Fitting a nanobody to a methyltransferase

This site poses a problem of mixed chemistry. A helix and a neighbouring strand present greasy side chains among acidic and basic ones, so a binder has to cover the hydrocarbon while leaving the charges with water or a suitable partner. The target is a methyltransferase from a Gammaproteobacteria bacterium, possibly just one domain of it, and the binder is a nanobody. All structures and changes in binding described here are predictions, and none comes from measurement.

Target sequence: MDSIFKSSMVALKPGGIFGVVEHRANPGTDLEAMKSSGYVTEAHAIEVALKNGFELVAKSEINANSKDTKDHPKGVWTLPPRLRLDDVDREKYESIGESDRMTLLFRKPL

Starting nanobody: DVQLQASGGGSVQAGGSLRLSCVASQNPSRFVQMGWYRQVPGSQRERVALINDVTDYPAGSVEGRFTISRDNAKNSIYLQMNNLKPEDSAVYYCRAVDFDEYWGQGTQVTVSS

The two are predicted to dock like this:
Amino acid sequence: MDSIFKSSMVALKPGGIFGVVEHRANPGTDLEAMKSSGYVTEAHAIEVALKNGFELVAKSEINANSKDTKDHPKGVWTLPPRLRLDDVDREKYESIGESDRMTLLFRKPL
Amino acid sequence: DVQLQASGGGSVQAGGSLRLSCVASQNPSRFVQMGWYRQVPGSQRERVALINDVTDYPAGSVEGRFTISRDNAKNSIYLQMNNLKPEDSAVYYCRAVDFDEYWGQGTQVTVSS
């Protein structure tokens, strides 16, 4: 994630816009849990962006999914479209649908 | 119709403290981010500290000395500035963002050695 923000900072003009859609962890999830589950906290994503010189300019819940408990046996990949547990509890994971995702908009300062 | 009013500046001896206040004309929670910037004449405004719904982020140069906070009931954000140094002397501006940006008029901070 850090390298993506660094690369975007180099590539964008001042005032340029950078959008992020990412699997959203529960608040307080530690870094090792984020790595193993494929979920990232909003706090971590925003802190990395701010560290790299971006500013946060908008948020949206358009990609939210309140059914996602974020505690699945194979992390985010348990959910559609990957369904990493194959037929195990498939109806359960299909009823949840795709992960809860944050949608953030960042801007490179002028 | 967004208005920001910064206050709390003044003169202080090095090592002293000040608390800046910024009152918004609307509830701060409607902005995705608010913060404090400072400017010395002839230089660009520099980021001092930012606050949003999930984290506060002080700039490295003031980390451990300045704390940003928010009180939604008072439509306000604050900057607690401790262990002030002469290089902290500047005009401090409050900023709010809801895609568009809004600035306060600023408040002067002067730190004497």

Residues are numbered sequentially along each chain, with no antibody numbering scheme. At the start, the binder's CDR2 loop lies against the target helix carrying Ile46, Glu47, Leu50 and Lys51, while CDR1 and CDR3 meet the target strand from Glu55 to Lys59. Every mutation is in the binder, and each mutant is built on and compared with the working design, the best one so far.

Q: Binder Asp53, in CDR2, only grazes target Lys59. Where is the D53E mutant predicted to stand relative to the working design?

A: Level with it, so the starting design stays. Glu53 finds no lasting partner, and the binder shifts. It gains contacts with target Leu56 but loses others, including those of binder Val32 with target Val57 and Ala58. The gains and losses may simply cancel.

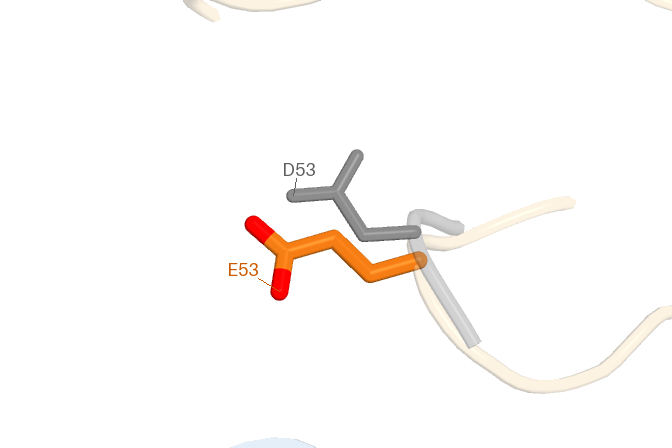
D53E, with the old binder laid onto the new pose, shows the old side chain in gray and the new in orange, while target residues, blue in these close-ups, are too distant to appear. Dashes in these pictures mark polar contacts in a single prediction; the text goes by what most predictions agree on, which may be fewer bonds.

Q: In CDR2, binder Asn52 brushes target Ile46, Leu50 and Leu56, and binder Thr55 touches and hydrogen-bonds to target Glu47. Does N52A/T55V make the modelled binder stickier?

A: Yes, stickier in the prediction, and both mutations enter the working design. Ala52 nestles against target Leu50 and Leu56, while Val55 gives up the hydrogen bond and meets target Ala43, Ile46 and Glu47. Binder Gln33 gains a hydrogen bond to the target Leu56 backbone and binder Asp53 reaches target Ile46, though binder Leu50 and Val54 lose contacts. Nonpolar side chains probably suit this greasy patch, but neither mutation can be credited alone.

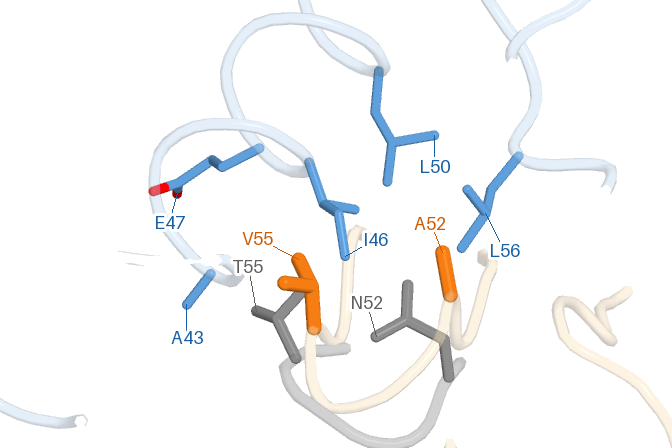
N52A/T55V is shown with target Ala43, Ile46, Glu47, Leu50 and Leu56.

Q: Binder Tyr57, in CDR2, rests against target Leu50 and Lys51. What would you expect Y57H to do to binding, if anything?

A: Probably weaken it greatly, so Tyr57 stays. No reliable bound arrangement emerges, leaving no new contacts to inspect. The smaller, more polar histidine may be a poor cover for the leucine and the hydrocarbon stem of the lysine.

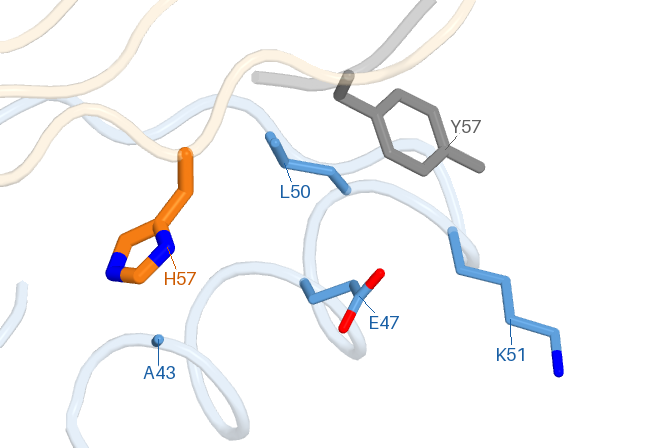
Y57H is laid onto the earlier design's pose beside target Ala43, Glu47, Leu50 and Lys51.

Q: Binder Phe99, in CDR3, touches target Val57 and Leu105, and its backbone hydrogen-bonds to the Val57 backbone and to target Arg107. Does predicted binding rise after F99Y?

A: No, it falls steeply, and the mutant is dropped without yielding a credible complex. Tyrosine adds only a hydroxyl, which may be costly to bury among nonpolar neighbours.

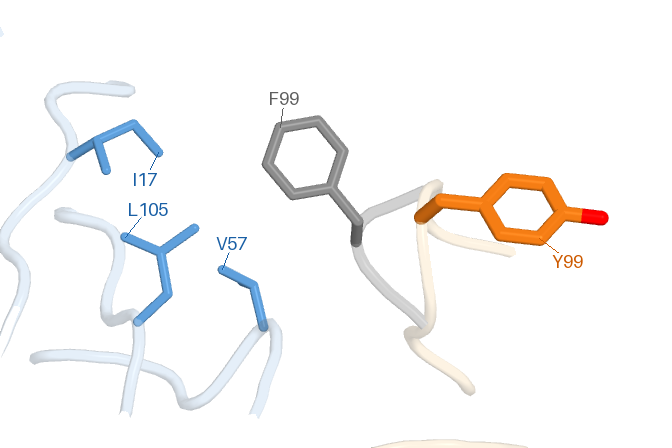
F99Y is laid onto the earlier design's pose near target Ile17, Val57 and Leu105.

Q: Binder Asp53 now touches target Ile46 and forms a salt bridge with target Lys59, close to the like-charged target Glu42. Binder Tyr57 covers target Leu50 and Lys51. Where does D53P/Y57N stand in predicted binding?

A: Far behind the working design, with no dependable placement on the target. Proline removes a charge and constrains the backbone, while asparagine removes an aromatic face. Either or both could be responsible.

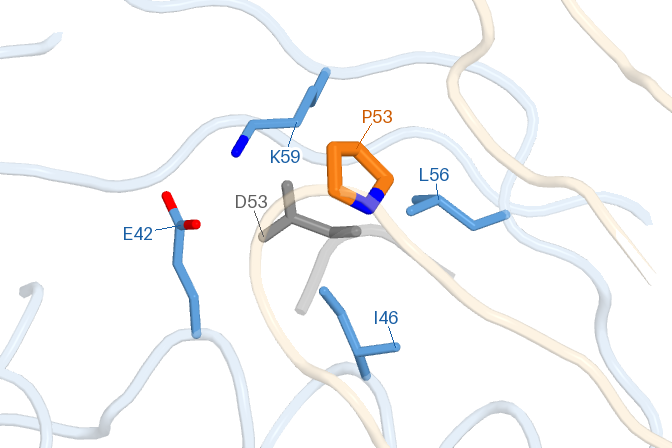
D53P from the double mutant is laid onto the earlier design's pose with target Glu42, Ile46, Leu56 and Lys59.

Q: Binder Val32, in CDR1, lies along target Leu56, Val57 and Ala58. Is V32L predicted to make the binder stickier?

A: No, much less sticky, so Val32 is kept. The mutant has no convincing docked position. Leucine is also greasy, but it is longer and branches farther out, so the space beside the strand may be too tight for it.

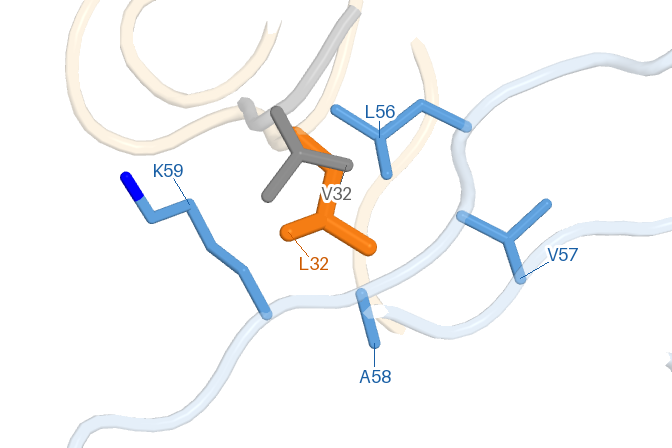
V32L is laid onto the earlier design's pose against target Leu56, Val57, Ala58 and Lys59.

Q: Binder Gln33, in CDR1, touches target Glu55 and hydrogen-bonds to the target Leu56 backbone. Binder Asp98, in CDR3, just skims target Val57. What effect on binding would you expect from Q33K/D98I?

A: Probably a severe weakening, and both mutations are discarded. No trustworthy complex forms, even though lysine might seem a natural partner for Glu55. Losing the glutamine's hydrogen bond or disturbing CDR3 could each explain it.

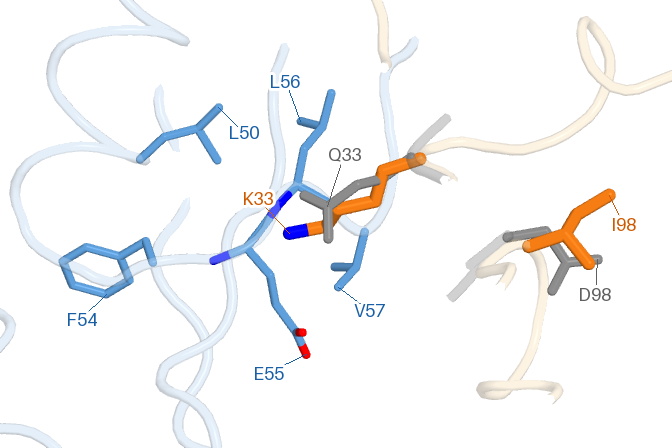
Q33K/D98I is laid onto the earlier design's pose near target Leu50, Phe54, Glu55, Leu56 and Val57.

Q: Binder Phe99 sets its ring against target Val57 and Leu105. Does computed binding rise after F99W?

A: No, it stays about flat, and phenylalanine remains. Trp99 keeps those contacts and both backbone hydrogen bonds, and it also reaches target Ile17. There seems to be room for a larger ring, with no clear reward for filling it. Size alone is therefore unlikely to explain the tyrosine result.

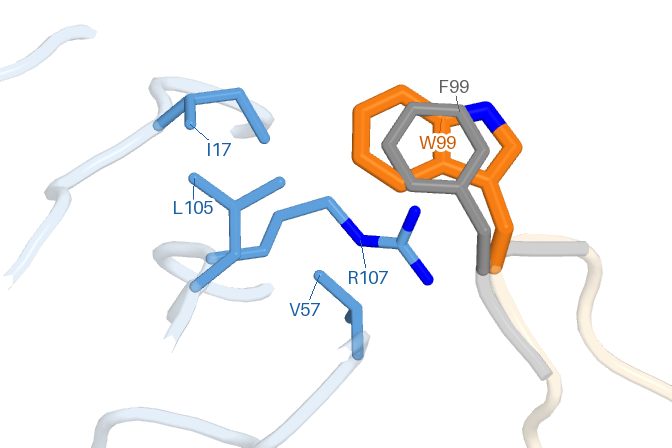
F99W is shown with target Ile17, Val57, Leu105 and Arg107.

Q: Binder Tyr57 spans target Leu50 and Lys51 on the helix. Where does the prediction put Y57L relative to the working design?

A: Far behind it, with no secure binding arrangement. Greasiness is evidently not enough here. Taken with the histidine mutant, this suggests a need for tyrosine's reach and broad, flat face.

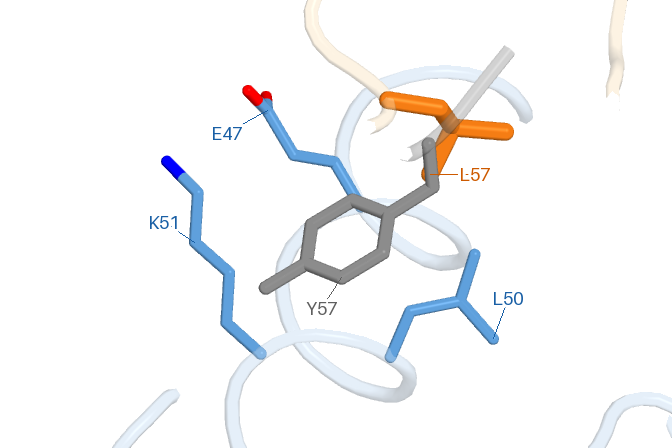
Y57L is shown with target Glu47, Leu50 and Lys51.

Q: The binder's own Leu50, in CDR2, makes only slight contact with the target's Leu50. Does L50F make the modelled binder stickier?

A: No, less sticky, so leucine stays. Phe50 does settle against target Leu50, but binder Arg47, in the framework, loses its hydrogen bonds to the backbone of target Leu50 and Phe54. Binder Gln33 also loses touch with target Glu55. The bulkier ring appears to win one contact at its neighbours' expense.

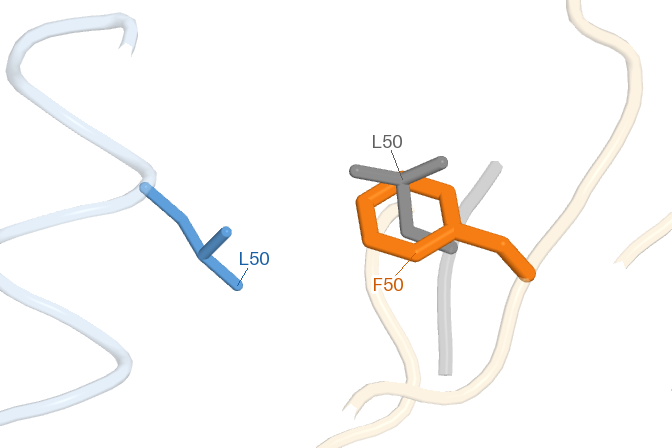
L50F is shown beside target Leu50.

Q: Binder Glu101, in CDR3, has no lasting target contact in the working design. What would you expect E101G to do to the strength of binding?

A: Probably strengthen it, and Gly101 is carried forward. The glycine lightly brushes target Arg107, and binder Leu50 regains its contact with target Leu50. These small changes explain little. In the starting design Glu101 sat near target Glu55, so removing its charge may ease repulsion, or glycine may let the loop relax.

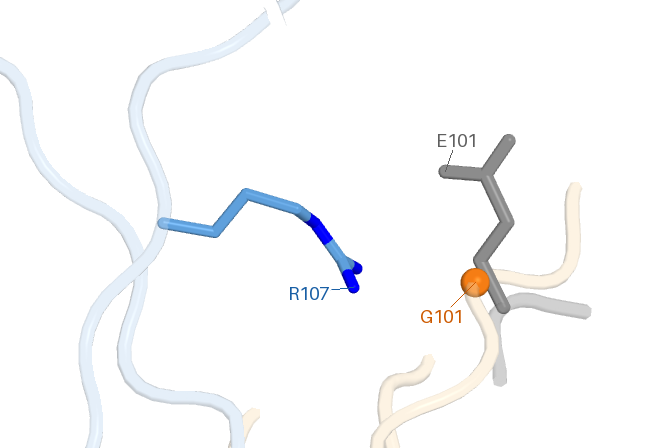
E101G is shown near target Arg107.

Q: Binder Gln33 touches target Glu55 and bonds to the target Leu56 backbone, while binder Tyr57 now meets target Glu47, Leu50 and Lys51. Does predicted binding rise after Q33Y/Y57W?

A: No, it falls sharply, and neither mutation is kept. The mutant cannot be placed with any assurance. Two enlarged side chains may crowd the interface, but their separate effects are unknown.

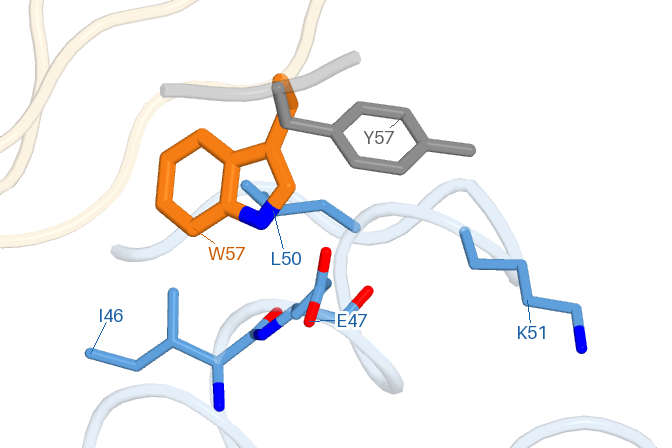
Y57W from the double mutant is laid onto the earlier design's pose with target Ile46, Glu47, Leu50 and Lys51.

Q: Binder Val97, in CDR3, sits against target Val57. Where does V97I stand relative to the working design in computed binding?

A: Ahead of it, so Ile97 joins the working design. It keeps the Val57 contact and extends to target Glu55, although the contact between the two Leu50 residues loosens again. The extra carbon probably fills space along the strand while preserving valine's branching near the backbone.

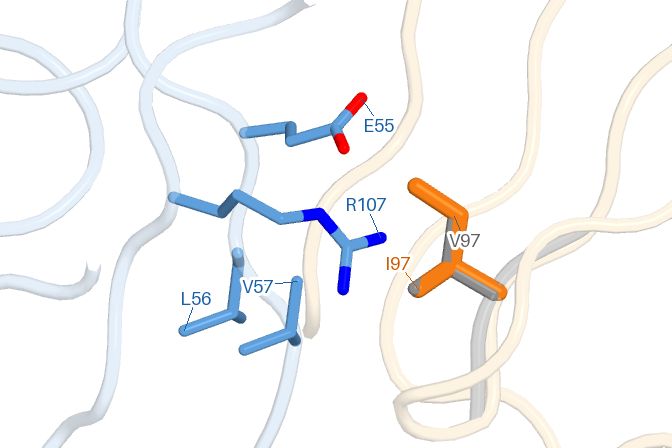
V97I is shown with target Glu55, Leu56, Val57 and Arg107.

Q: Binder Phe99 still contacts target Val57 and Leu105, with backbone hydrogen bonds to Val57 and target Arg107. Is the binder predicted to be stickier with F99L?

A: No, less sticky, and Phe99 is retained. Leu99 keeps the Val57 contact and the bond to Arg107, but loses Leu105 and the backbone pairing with Val57. A large, mostly nonpolar ring, whether phenylalanine or tryptophan, seems to help seat the loop on the strand.

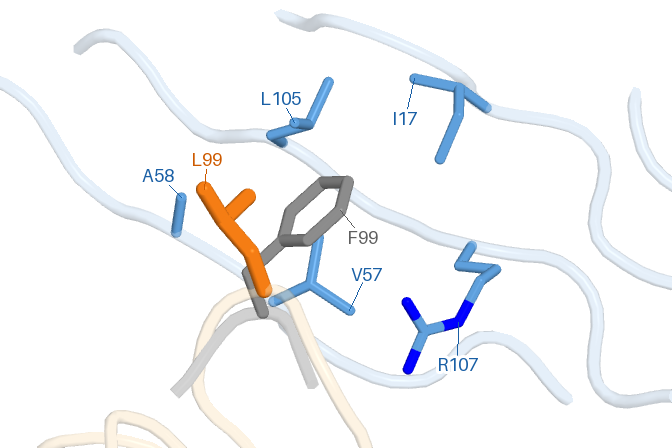
F99L is shown with target Ile17, Val57, Ala58, Leu105 and Arg107.

Q: Binder Asp53 touches target Ile46 and pairs with target Lys59, near target Glu42. What would you expect D53E to do to binding in this setting?

A: Probably weaken it, so aspartate stays. Glu53 keeps the Ile46 contact and the salt bridge, and no longer sits close to Glu42. However, binder Arg47 loses a hydrogen bond to the target Gly53 backbone, and binder Ala52 parts from target Leu50. The same mutation was neutral when Asp53 was scarcely engaged, so the extra length may matter only once CDR2 fits closely.

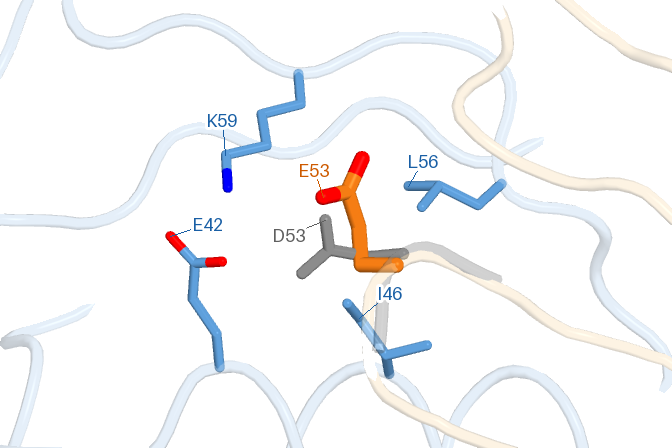
D53E is shown with target Glu42, Ile46, Leu56 and Lys59.

Q: Binder Asp53 meets target Ile46 and Lys59, and binder Phe99 meets target Val57, Leu105 and Arg107. Does modelled binding rise after D53E/F99L?

A: No, it falls a long way, and the pair is rejected. Each mutation alone lowers predicted binding, and together they leave no believable complex. Loosening CDR2 and CDR3 at once may leave too little to hold the binder in place.

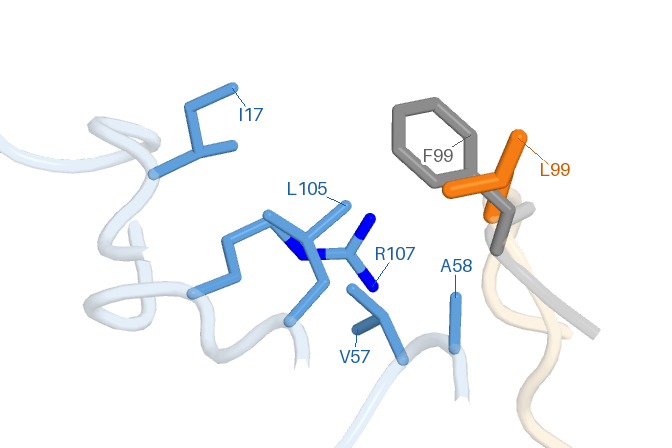
F99L from the double mutant is shown with target Ile17, Val57, Ala58, Leu105 and Arg107.

Q: Binder Ser29, in CDR1, has no persistent contact with the target. Where is S29I predicted to stand against the working design?

A: Far behind, with no well-defined bound state, so serine stays. The contacts do not explain this. A bulky, branched residue might reshape the loop carrying binder Val32 and Gln33, but that is conjecture.

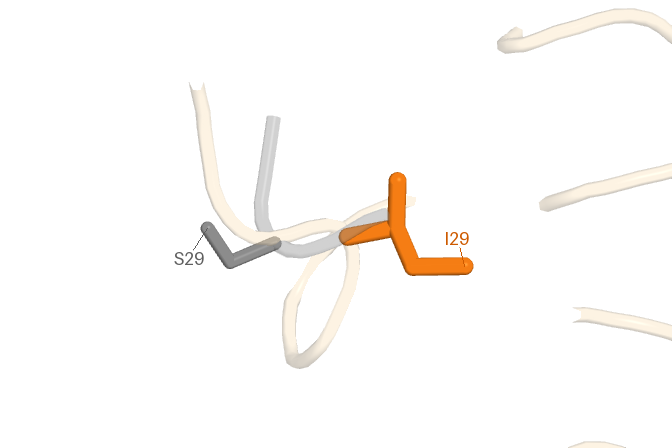
S29I is shown with no target residue near enough to draw.

Q: Binder Asp98, next to Phe99, only glances off target Val57. Does D98P make the binder stickier in the prediction?

A: No, far less sticky, and it is set aside. Pro98 makes no steady contact, binder Phe99 loses both its packing and its backbone bond with target Val57, and binder Val32 leaves target Ala58. Binder Asp100 gains a salt bridge with target Arg107 but also approaches the like-charged target Glu55. Proline's rigid backbone probably pulls CDR3 out of line with the strand.

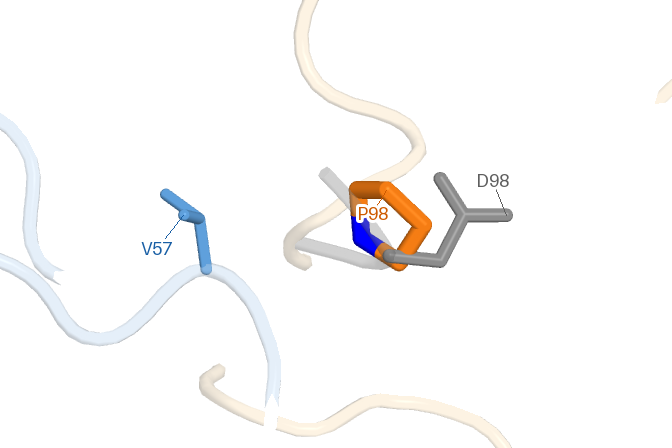
D98P is shown with target Val57.

Q: Binder Asp98 has just that faint contact with target Val57. What would you expect from D98L?

A: Probably weaker binding, so Asp98 remains. Leu98 touches Val57 just as faintly, and the contacts offer no clear cause. Aspartate may support the loop's shape or be better suited to facing water, either of which would also fit the proline result.

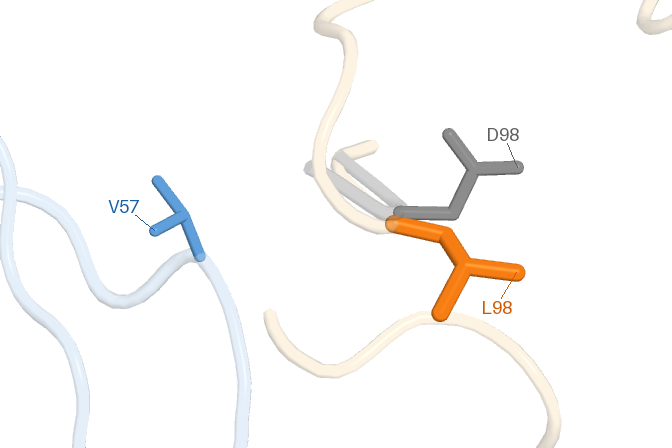
D98L is shown with target Val57.

The best design overall carries N52A/T55V/V97I/E101G. It is predicted to bind far better than the start, with moderate confidence in the modelled interface.

Final nanobody: DVQLQASGGGSVQAGGSLRLSCVASQNPSRFVQMGWYRQVPGSQRERVALIADVVDYPAGSVEGRFTISRDNAKNSIYLQMNNLKPEDSAVYYCRAIDFDGYWGQGTQVTVSS

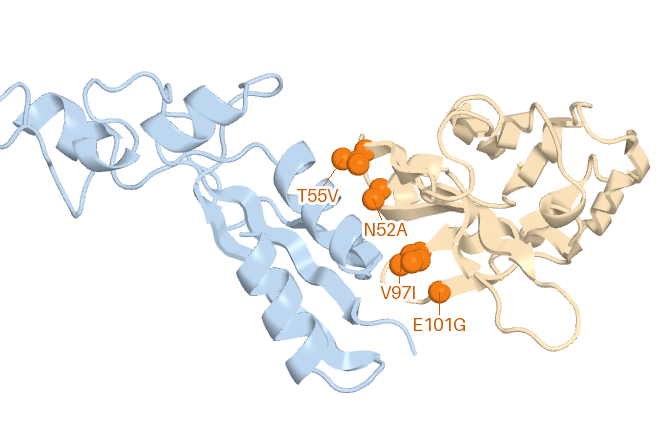
The whole final complex shows the target in pale blue, the binder in pale orange and the side chains that differ from the start as orange spheres.

Against the target helix, the predictions favor a compact nonpolar pair, binder Ala52 and Val55, with binder Tyr57 covering target Leu50 and Lys51. Along the strand they favor valine at binder position 32, isoleucine at 97 and phenylalanine or tryptophan at 99, whose backbone pairs with target Val57. Around these sit the polar links: binder Gln33 and Arg47 bond to target backbone, binder Asp53 pairs with target Lys59, and binder Arg95 pairs with target Glu55. Glycine is preferred to glutamate at binder position 101.

The predictions argue against added bulk at binder positions 29, 32 and 50, a longer acid at 53, histidine or leucine at 57, proline or leucine at 98, and tyrosine or leucine at 99. Overall, they favor closely fitted nonpolar side chains that leave the hydrogen bonds to the target's backbone intact.